A proline at the start of a short helix marks this site on the target, a type II toxin-antitoxin system RelE/ParE family toxin from Methanosarcinales. Hydrophobic residues lead up to it, acidic residues follow it, and another helix presents two lysines alongside. The binder is an antibody Fv, numbered sequentially along each chain. All structures here are computed rather than measured, as is every verdict on whether a replacement strengthens, weakens or preserves binding.

Target sequence: MSFDVLVLPELFDRIPSELKQHIKSAIKELNDPFPGSGGNKKEIKGAGKVSYRLRVGNFRIFYNVDKDEKKVYVFDILTAEQAHKKYGRL

Starting design: VH: QVQLVQSGAEVKKPGASVKVSCKASGYTFLDYNIEWVRQAPRQGLEWMGEIWHDIDLKRLNQKFKDRVTMTRDTSTSTVYMELSSLRSEDTAVYYCARLRTGKGFDYWGQGTLVTVSS VL: DIVMTQTPLSLSVTPGQPASISCRSSQSLLSSNGKTLLYWYLHKPGQPPQLLIYEVSNRASGVPDRFSGSGSGTDFTLKISRVEAEDVGVYYCMQLYNYIYTFGGGTKVEIK

Co-folded model of the target and the binder:
């Protein structure tokens, strides 16, 4: 049920200081990483690996899930605009 | 001035636990993660894990699996690392260090010698 | 885990002569933010490790300009243009790229 959330501290370098705490708190929600009824978590198709994103206001938090080891790997934190440029419409 | 002051040396028997403290001063404690690194005799440096003490998030080296617990007390600006089920291989100097993103581990504690012997 | 391989294991250097230390990572250390997350530390006897170089080539505060770092991809080098007595110790490269941080095995620098 509960997953270990792995996030790289450097992903926060470009996030405004006033928003860092809010985004960090939202990342803790990824201890339950799968999409539910709320729609904030979404599976991303076509990446080869099974990837997801968590929506937090104007930000998108991208992660992979390893079910066997019960680990979540956060690999990107982008604004919606940056995410669109890098990954396309999601 | 940034300081990380660690608790004193410990002698433990195999199977026991040790808890090392690291008291931070001279900076805003909640703004920086604390890292733990150890060095066994005649060995290199080994990263053990980190704590994000603003949100109590931890990242642990899988080598230690369930043997490492990291906690913090924000009211005293102190981080704790507890290593359980000690083995003789756990004899080492244990360091805490502050992570400054973009710059690495910029300030280190003085080190805590933990000796595990029968 | 990312394996960090340092060569040589030790150097014995005449004072005033240059020294060069190599570090190879088992994969690229280029982060999504465009930074290469490779760091150098000096561990002097009786002291905690100290940061020398961050992000490949940037000297930390107070580090003399005789220290320089370079490299790209998976191959990195620390150079000391003129080794001095206070430079004695073990030098470690480290990566902060992935979810498990790793150090190189270390390079001991001694004065001849």
């Amino acid at each position: 049920m509960s997953f270990d959330v792995l996030v790289l501290p450097e992903l926060f370098d470009r996030i405004p200081s006033e928003l860092k705490q809010h985004i960090k708190s939202a990342i803790k929600e990824l201890n339950d990483p799968f999409p539910g009824s709320g729609g904030n978590k979404k599976e991303i198709k076509g990446a080869g690996k099974v990837s997801y994103r968590l929506r937090v206001g104007n930000f998108r938090i991208f992660y992979n899930v390893d079910k066997d080891e019960k680990k979540v790997y956060v690999f990107d934190i982008l604004t919606a605009e940056q995410a669109h440029k890098k990954y396309g419409r999601l | 001035q940034v300081q990380l002051v660690q608790s004193g040396a410990e002698v433990k028997k195999p199977g026991a636990s040790v808890k090392v403290s690291c008291k931070a001063s001279g900076y805003t404690f909640l703004d920086y993660n604390i890292e733990w690194v150890r060095q066994a005799p005649r060995q290199g440096l080994e990263w053990m894990g980190e704590i994000w003490h603003d949100i109590d998030l931890k990242r642990l080296n899988q080598k230690f699996k369930d043997r490492v617990t990291m906690t913090r007390d924000t009211s005293t600006s102190t981080v704790y690392m507890e290593l359980s089920s000690l083995r003789s291989e756990d004899t080492a100097v244990y360091y805490c260090a502050r992570l400054r993103t973009g710059k690495g581990f910029d300030y280190w504690g003085q080190g805590t010698l933990v000796t595990v012997s029968s | 885990d990312i394996v960090m391989t340092q060569t040589p294991l030790s150097l014995s250097v005449t004072p005033g002569q240059p020294a060069s230390i190599s570090c190879r990572s088992s994969q690229s250390l280029l982060s999504s933010n465009g930074k290469t997350l490779l760091y150098w530390y000096l561990h002097k006897p009786g002291q905690p490790p100290q940061l020398l170089i961050y992000e490949v080539s940037n000297r930390a505060s107070g580090v003399p300009d005789r220290f320089s770092g370079s490299g790209s991809g998976t191959d990195f080098t620390l150079k000391i243009s003129r080794v001095e007595a206070e430079d004695v110790g073990v030098y470690y490269c480290m990566q902060l790229y992935n979810y498990i941080y790793t150090f190189g095995g270390g390079t001991k620098v001694e004065i001849k």

That proline, target Pro9, lies against heavy Trp52, heavy Leu99 and heavy Thr101. In CDR-H2, heavy Asp54 and heavy Ile55 engage the lysine-bearing helix, while light Tyr99 in CDR-L3 covers the hydrophobic stretch and CDR-L1 faces target Glu10. Binder residues are labelled heavy or light throughout. Each step is compared with the baseline, the best design up to that point.

Step 1 makes the replacement heavy W52E, which seems to hurt predicted binding badly. In the baseline, the tryptophan packs against target Val7, Leu8, Pro9, Phe12 and Lys24; with glutamate, no reliable pose emerges. A carboxylate might look like a partner for the target lysine, but most of this patch is nonpolar, and a small charged side chain probably cannot stand in for a broad ring.

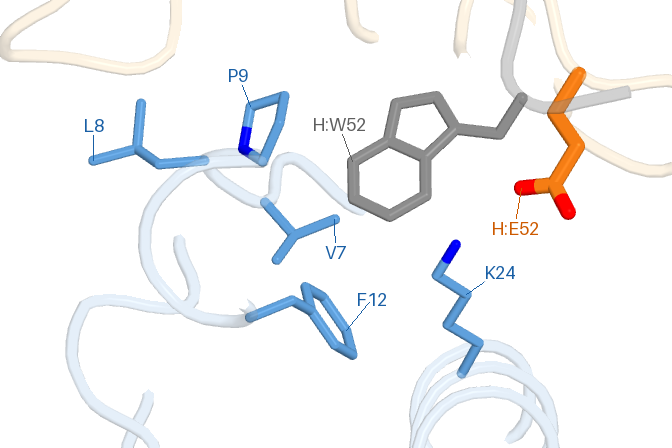
Heavy W52E laid onto the earlier pose, with the old side chain gray, the new one orange, and target Val7, Leu8, Pro9, Phe12 and Lys24 blue. The close-ups each come from a single predicted structure, whose polar contacts are dashed; some don't hold up in repeat predictions, and the text doesn't count them.

Step 2 pairs heavy D54H with heavy K58I. Versus the baseline, this variant is predicted to be much the weaker binder. Heavy Asp54 forms a salt bridge with target Lys24, whereas heavy Lys58 only grazes target Val5, and the variant cannot be placed with confidence. Losing the negative charge beside a lysine is a plausible cost, though the two replacements are not separated here.

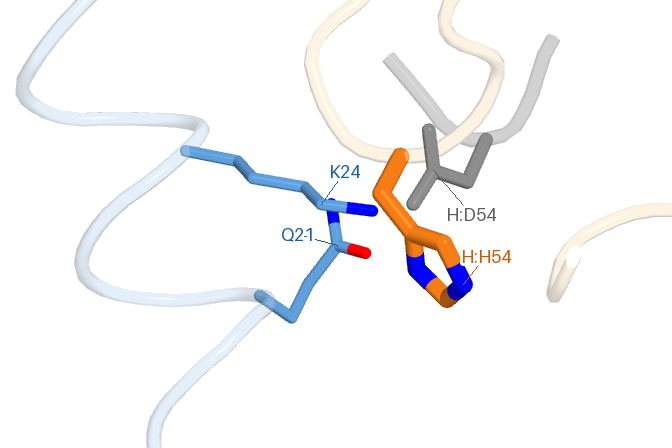
Heavy D54H laid onto the earlier pose, beside target Gln21 and Lys24.

Step 3 introduces light Y97V, and the modelled interface is better than the baseline's. Tyrosine and valine alike make only glancing contact with target Leu8. Elsewhere, light Tyr99 loses its packing against target Val7, and heavy Lys65 comes near the like-charged target Lys71. Neither looks favorable, so the contacts do not explain the gain. Light Val97 is carried forward.

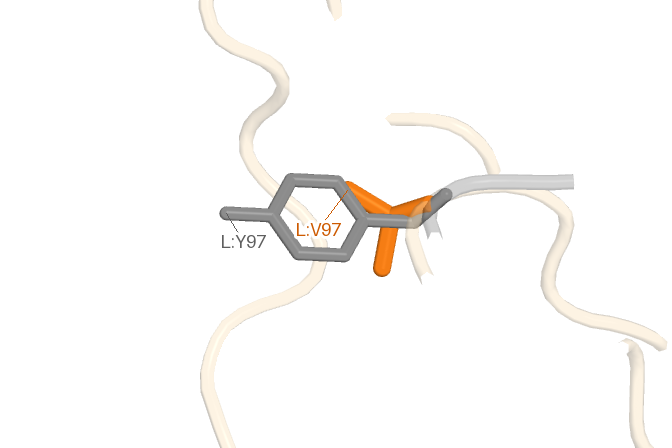
Light Y97V, with no target residue close enough to be drawn.

Step 4 is light S31N, in CDR-L1. Think of it as a large downgrade to expected binding. Both side chains merely brush target Glu10, and the differences appear around them. Light Asn33 trades its hydrogen bond to the backbone of target Glu10 for one to target Arg14, heavy Trp52 comes off target Leu8, and light Tyr99 regains target Val7. The longer amide may be nudging its neighbors out of place.

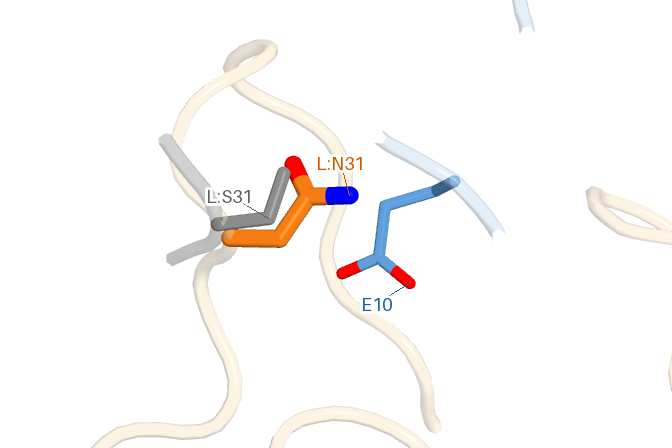
Light S31N next to target Glu10.

Step 5 tries heavy E50D, heavy R59F and light S31R together; computed binding drops sharply. In the baseline, heavy Arg59 rests against target Leu6, heavy Glu50 skims target Val7 and Pro9, and light Ser31 lies at the edge of target Glu10. Phenylalanine near a leucine and arginine near a glutamate both sound reasonable, yet the variant has no dependable pose to show which replacement is responsible.

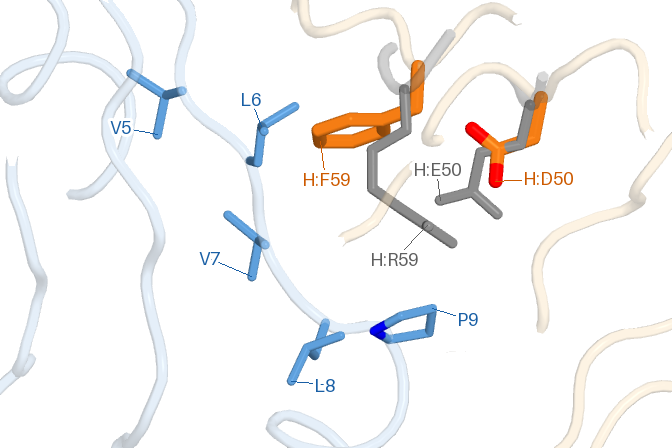
Heavy R59F and heavy E50D with target Val5, Leu6, Val7, Leu8 and Pro9.

Step 6 combines heavy I55L, heavy R59K and light S32G, a set that appears to do severe harm to predicted binding. Heavy Ile55 lies along target Lys24 and Lys28, heavy Arg59 meets target Leu6, and light Ser32 just reaches target Leu11 and Phe75. The variant's placement is uncertain. Both heavy replacements keep their chemical class, so exact shape may matter, or the glycine may loosen CDR-L1.

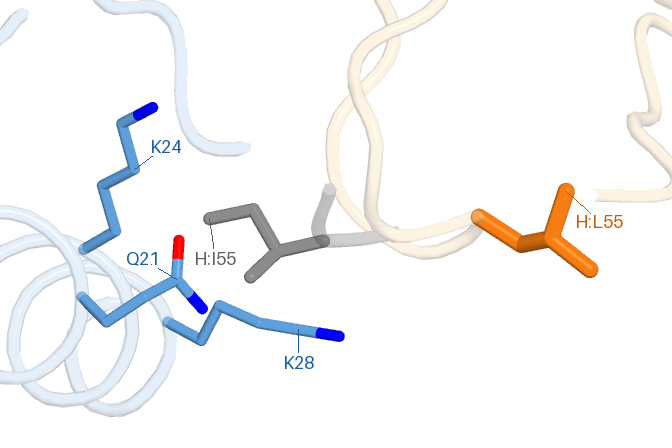
Heavy I55L laid onto the earlier pose, near target Gln21, Lys24 and Lys28.

Step 7 brings light N33L and light V97F. Against the baseline, the variant is expected to bind far more weakly. Light Leu33 packs against target Glu10 and Arg14, but its side chain cannot make the asparagine's hydrogen bond to the backbone of target Glu10. Light Phe97 stays peripheral, and heavy Trp52 loses target Leu8. New contacts, including a salt bridge from light Lys35 to target Asp13, evidently do not compensate. Leucine may be a poor match for so charged a surface, but it is not tested alone.

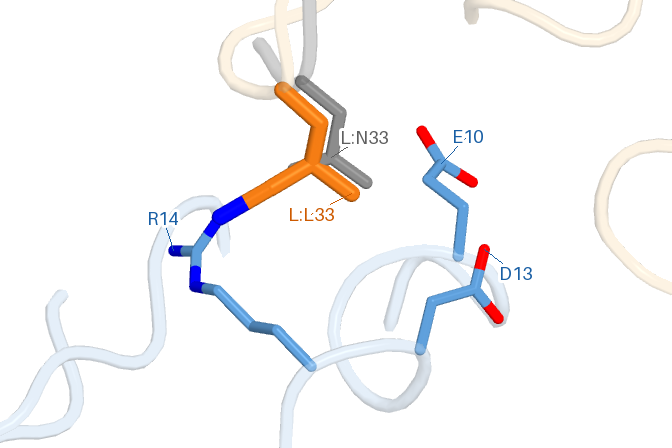
Light N33L among target Glu10, Asp13 and Arg14.

Step 8 makes the single replacement heavy K58T, and the predicted interface is far worse than the baseline's. The lysine has only marginal contact with target Val5 and Leu6, yet the threonine variant yields no trustworthy pose. Direct contacts do not account for this. Threonine, like the isoleucine of step 2, is uncharged and branches next to the backbone, which could disturb CDR-H2. The result also cautions against blaming step 2 on heavy D54H alone.

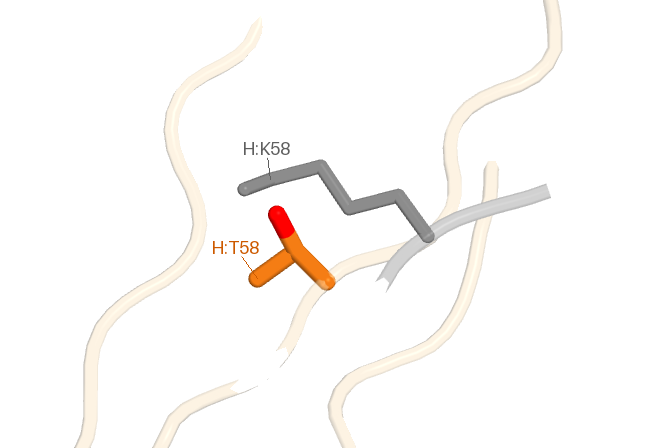
Heavy K58T, with no target residue near enough to be shown.

Step 9 groups heavy I55Q, light S31H and light Y99E. Regard the trio as a major downgrade to modelled binding. Light Tyr99 packs against target Leu6, Leu8 and Tyr73 and hydrogen-bonds to the backbone of target Val74, so glutamate would put a charge on a largely hydrophobic patch. No convincing pose results, and the replacements facing the target's lysines and Glu10 may share the blame.

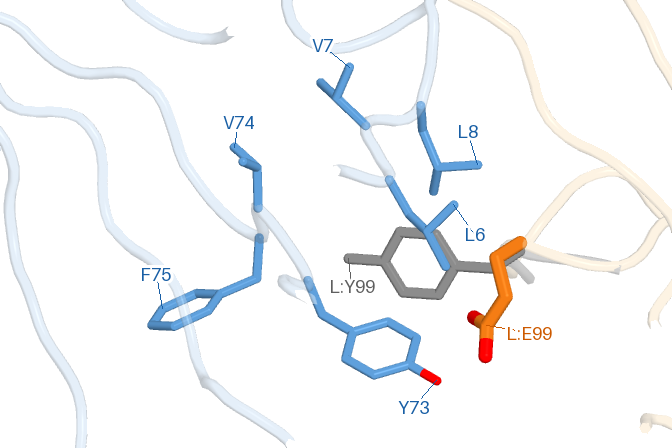
Light Y99E laid onto the earlier pose, with target Leu6, Val7, Leu8, Tyr73, Val74 and Phe75.

Step 10 tries heavy I55Q again, now with light V97M; predicted binding falls steeply. Light Val97 hardly meets target Leu8, while heavy Ile55 sits against target Lys24 and Lys28. A lysine's long hydrocarbon stem offers a nonpolar surface, which isoleucine may fit better than glutamine does. With no settled pose and a second replacement present, that remains an inference.

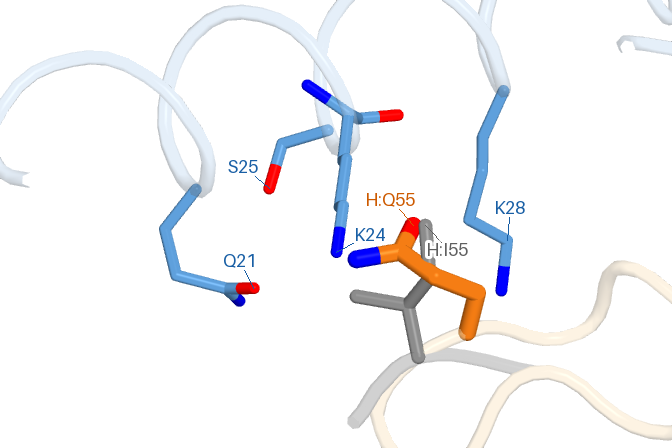
Heavy I55Q laid onto the earlier pose, beside target Gln21, Lys24, Ser25 and Lys28.

Step 11 couples heavy T101G with light Y99A, and the pair looks very damaging to computed binding. Heavy Thr101, in CDR-H3, contacts target Pro9 and Glu10 and hydrogen-bonds to target Asp13. Glycine removes that side chain, while alanine removes the light-chain ring over target Leu6, Leu8 and Tyr73. The variant finds no reliable pose, plausibly because two parts of the interface are stripped at once.

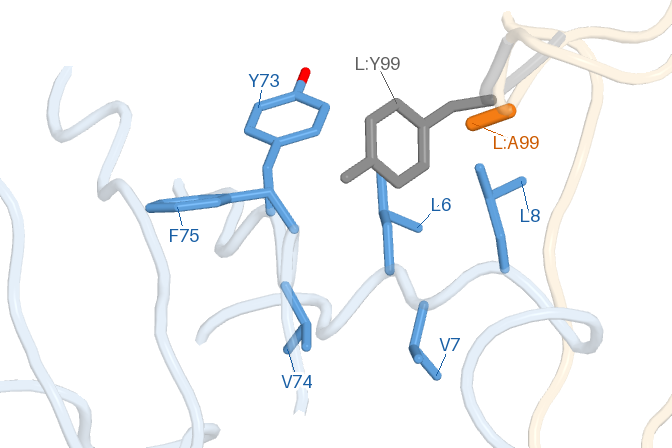
Light Y99A laid onto the earlier pose, with target Leu6 to Leu8 and Tyr73 to Phe75.

Step 12 makes light L37K and light N98S. Versus the baseline, this variant is predicted to be the stronger binder. Where light Leu37 only brushes target Glu10, lysine forms a salt bridge with it. Light Ser98, like the asparagine before it, scarcely reaches target Leu8. Light Tyr101 now packs against that leucine, and heavy Lys65 is no longer close to target Lys71. The new charge pair is the most direct explanation, though it is not isolated. Both replacements join the baseline.

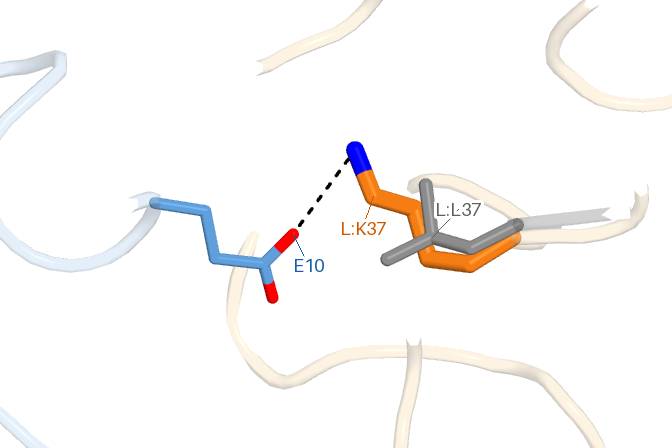
Light L37K next to target Glu10.

Step 13 joins heavy R59V with light Y99L, and the computed interface falls far below the baseline's. Both original side chains lean on target Leu6, and the variant has no credible placement. Valine and leucine are hydrophobic, but they are shorter than the residues they replace, and leucine has no hydroxyl to offer the backbone of target Val74. Hydrophobicity alone seems insufficient on this patch.

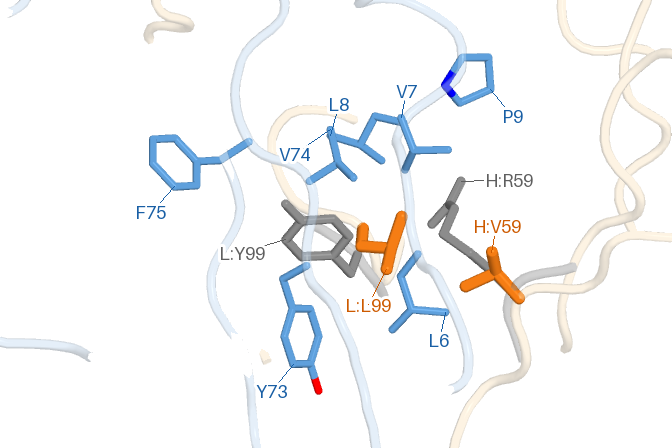
Light Y99L and heavy R59V laid onto the earlier pose, with target Leu6 to Pro9 and Tyr73 to Phe75.

Step 14 is light Y101S. Count it as a large downgrade to predicted binding. The tyrosine packs against target Leu8, whereas serine keeps no lasting contact, and the pose shifts. Heavy Trp52 leaves target Leu8 and Pro9, and heavy Asp54 loses a hydrogen bond to target Gln21. Heavy Leu57 picks up target Val5 and Ile27, and heavy Arg59 picks up target Pro9. The ring probably helps set how the whole Fv sits.

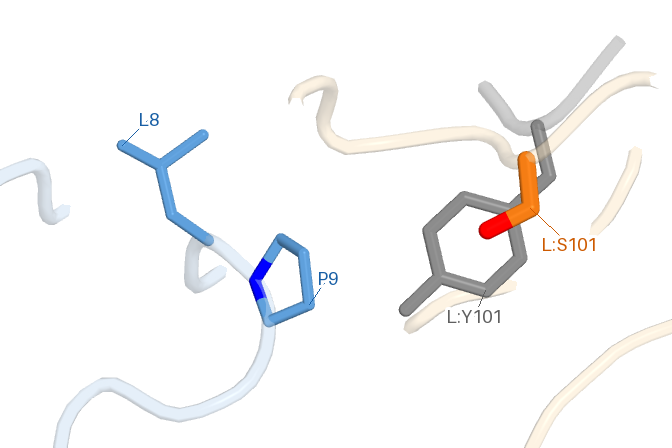
Light Y101S near target Leu8 and Pro9.

Step 15 tries heavy L30T with heavy W52Y; modelled binding holds about steady. Heavy position 30 has no stable target contact either way. Heavy Tyr52 keeps the packing against target Val7, Pro9, Phe12 and Lys24, gives up target Leu8, and adds a hydrogen bond to the backbone of target Val7. Set beside step 1, this suggests that the position needs an aromatic ring, though not necessarily tryptophan. Neither replacement is kept.

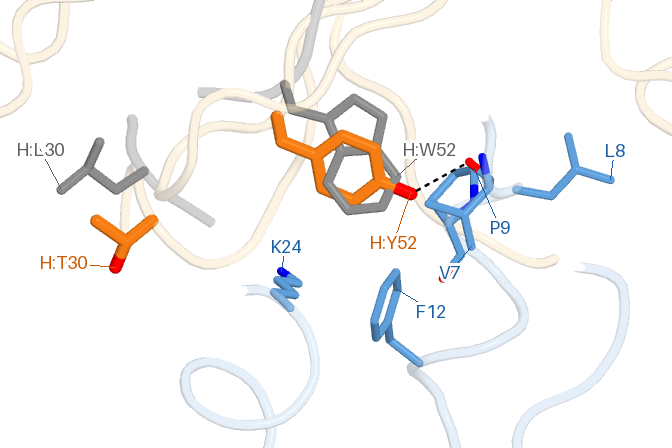
Heavy W52Y and heavy L30T, with target Val7, Leu8, Pro9, Phe12 and Lys24.

Step 16 combines heavy H53V, light N33S and light I100V, which together seem to help predicted binding. Heavy position 53 and light position 100 make no consistent target contact before or after. Light Ser33 gives up the asparagine's hydrogen bonds to target Arg14 and the backbone of target Glu10, and only grazes the latter. Heavy Ile55 gains a backbone hydrogen bond to target Lys28 and light Tyr99 recovers target Val7, while heavy Asp54 loses packing against target Lys24. Smaller side chains may let the loops settle, but the contacts single out no cause. All three are carried forward.

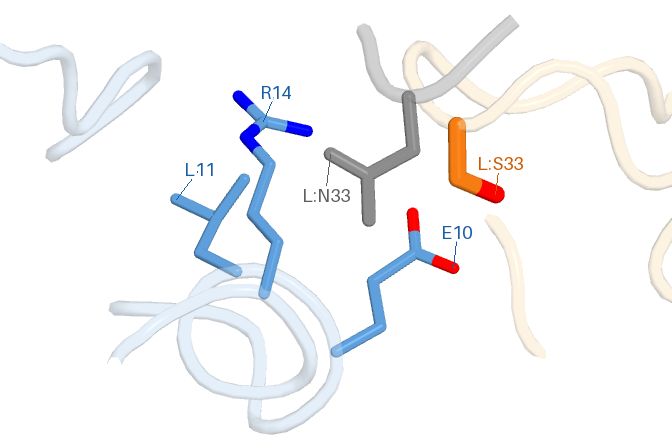
Light N33S beside target Glu10, Leu11 and Arg14.

Step 17 tests heavy L30T alone. Versus the baseline, the variant is expected to be about an equally good binder. Neither leucine nor threonine at this CDR-H1 position holds a contact with the target, which fits the neutral result here and in step 15. The baseline keeps its leucine.

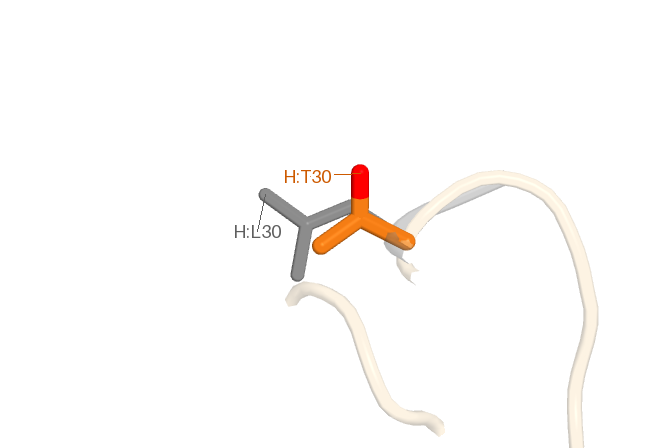
Heavy L30T, with no target residue within drawing distance.

Step 18 brings together heavy L30T, heavy K58T and light V97P, and the modelled interface is far poorer than the baseline's. Heavy Thr30 stays off the target, heavy Thr58 still skims target Val5, and light Pro97 brushes target Glu10 as well as Leu8. The center changes more: heavy Leu99 and heavy Thr101 both lose target Pro9, and heavy Trp52 loses target Leu8, although heavy Arg59 gains target Val7 and heavy Leu57 gains target Lys28. Step 8 makes heavy K58T a likely cause, and proline may also constrain CDR-L3.

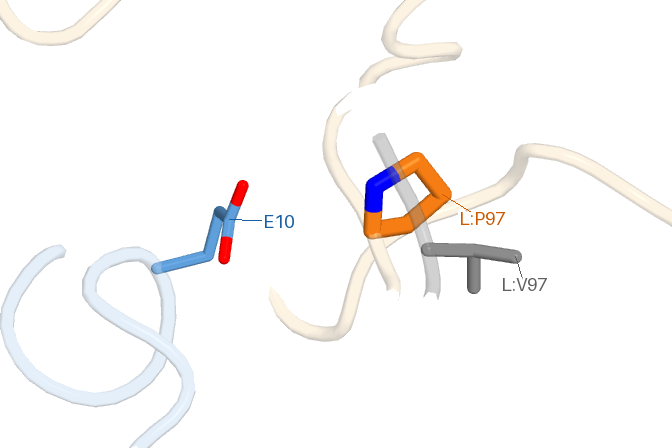
Light V97P near target Glu10.

The best design overall is the one from step 16, carrying heavy H53V and light N33S, L37K, Y97V, N98S and I100V. It is predicted to bind far better than the starting design, and its interface is modelled with confidence.

Final design: VH: QVQLVQSGAEVKKPGASVKVSCKASGYTFLDYNIEWVRQAPRQGLEWMGEIWVDIDLKRLNQKFKDRVTMTRDTSTSTVYMELSSLRSEDTAVYYCARLRTGKGFDYWGQGTLVTVSS VL: DIVMTQTPLSLSVTPGQPASISCRSSQSLLSSSGKTKLYWYLHKPGQPPQLLIYEVSNRASGVPDRFSGSGSGTDFTLKISRVEAEDVGVYYCMQLVSYVYTFGGGTKVEIK

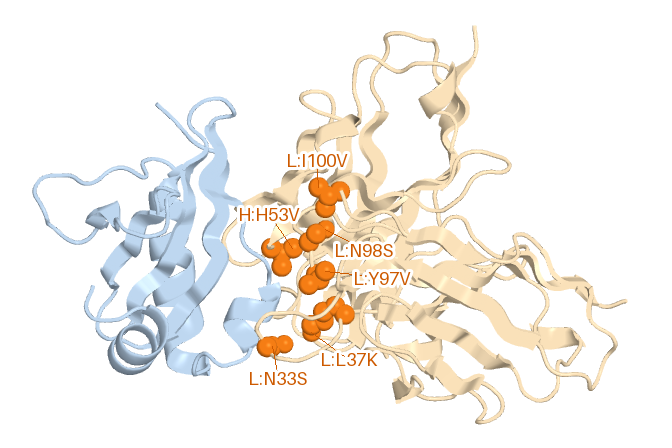
The whole final complex, with the target pale blue, the binder pale orange, and side chains that differ from the start as orange spheres.

The predictions favor aromatic rings over the target's Leu6 to Pro9 stretch. Heavy position 52 takes tryptophan or tyrosine against target Pro9 and Phe12, light Tyr101 supports the pose at target Leu8, and light Tyr99 combines packing with a hydrogen bond to the backbone of target Val74. Heavy Leu99 and heavy Thr101 complete the cover of the proline, with the threonine also bonding to target Asp13, and the long heavy Arg59 lies against target Leu6.

Around that center, the favored design matches charges, with heavy Asp54 opposite target Lys24 and light Lys37 opposite target Glu10, and sets nonpolar heavy Ile55 along the target's lysines. It also keeps the light-chain rim small: Ser31, which ends up hydrogen-bonded to target Glu10, along with Ser33, Val97 and Ser98. Several of these preferences rest on grouped replacements and are correspondingly less certain.

The clearest things to avoid are an acid at heavy position 52, serine in place of light Tyr101, asparagine at light position 31 and threonine at heavy position 58. The last two show that a residue with only faint target contact can still matter greatly to predicted binding.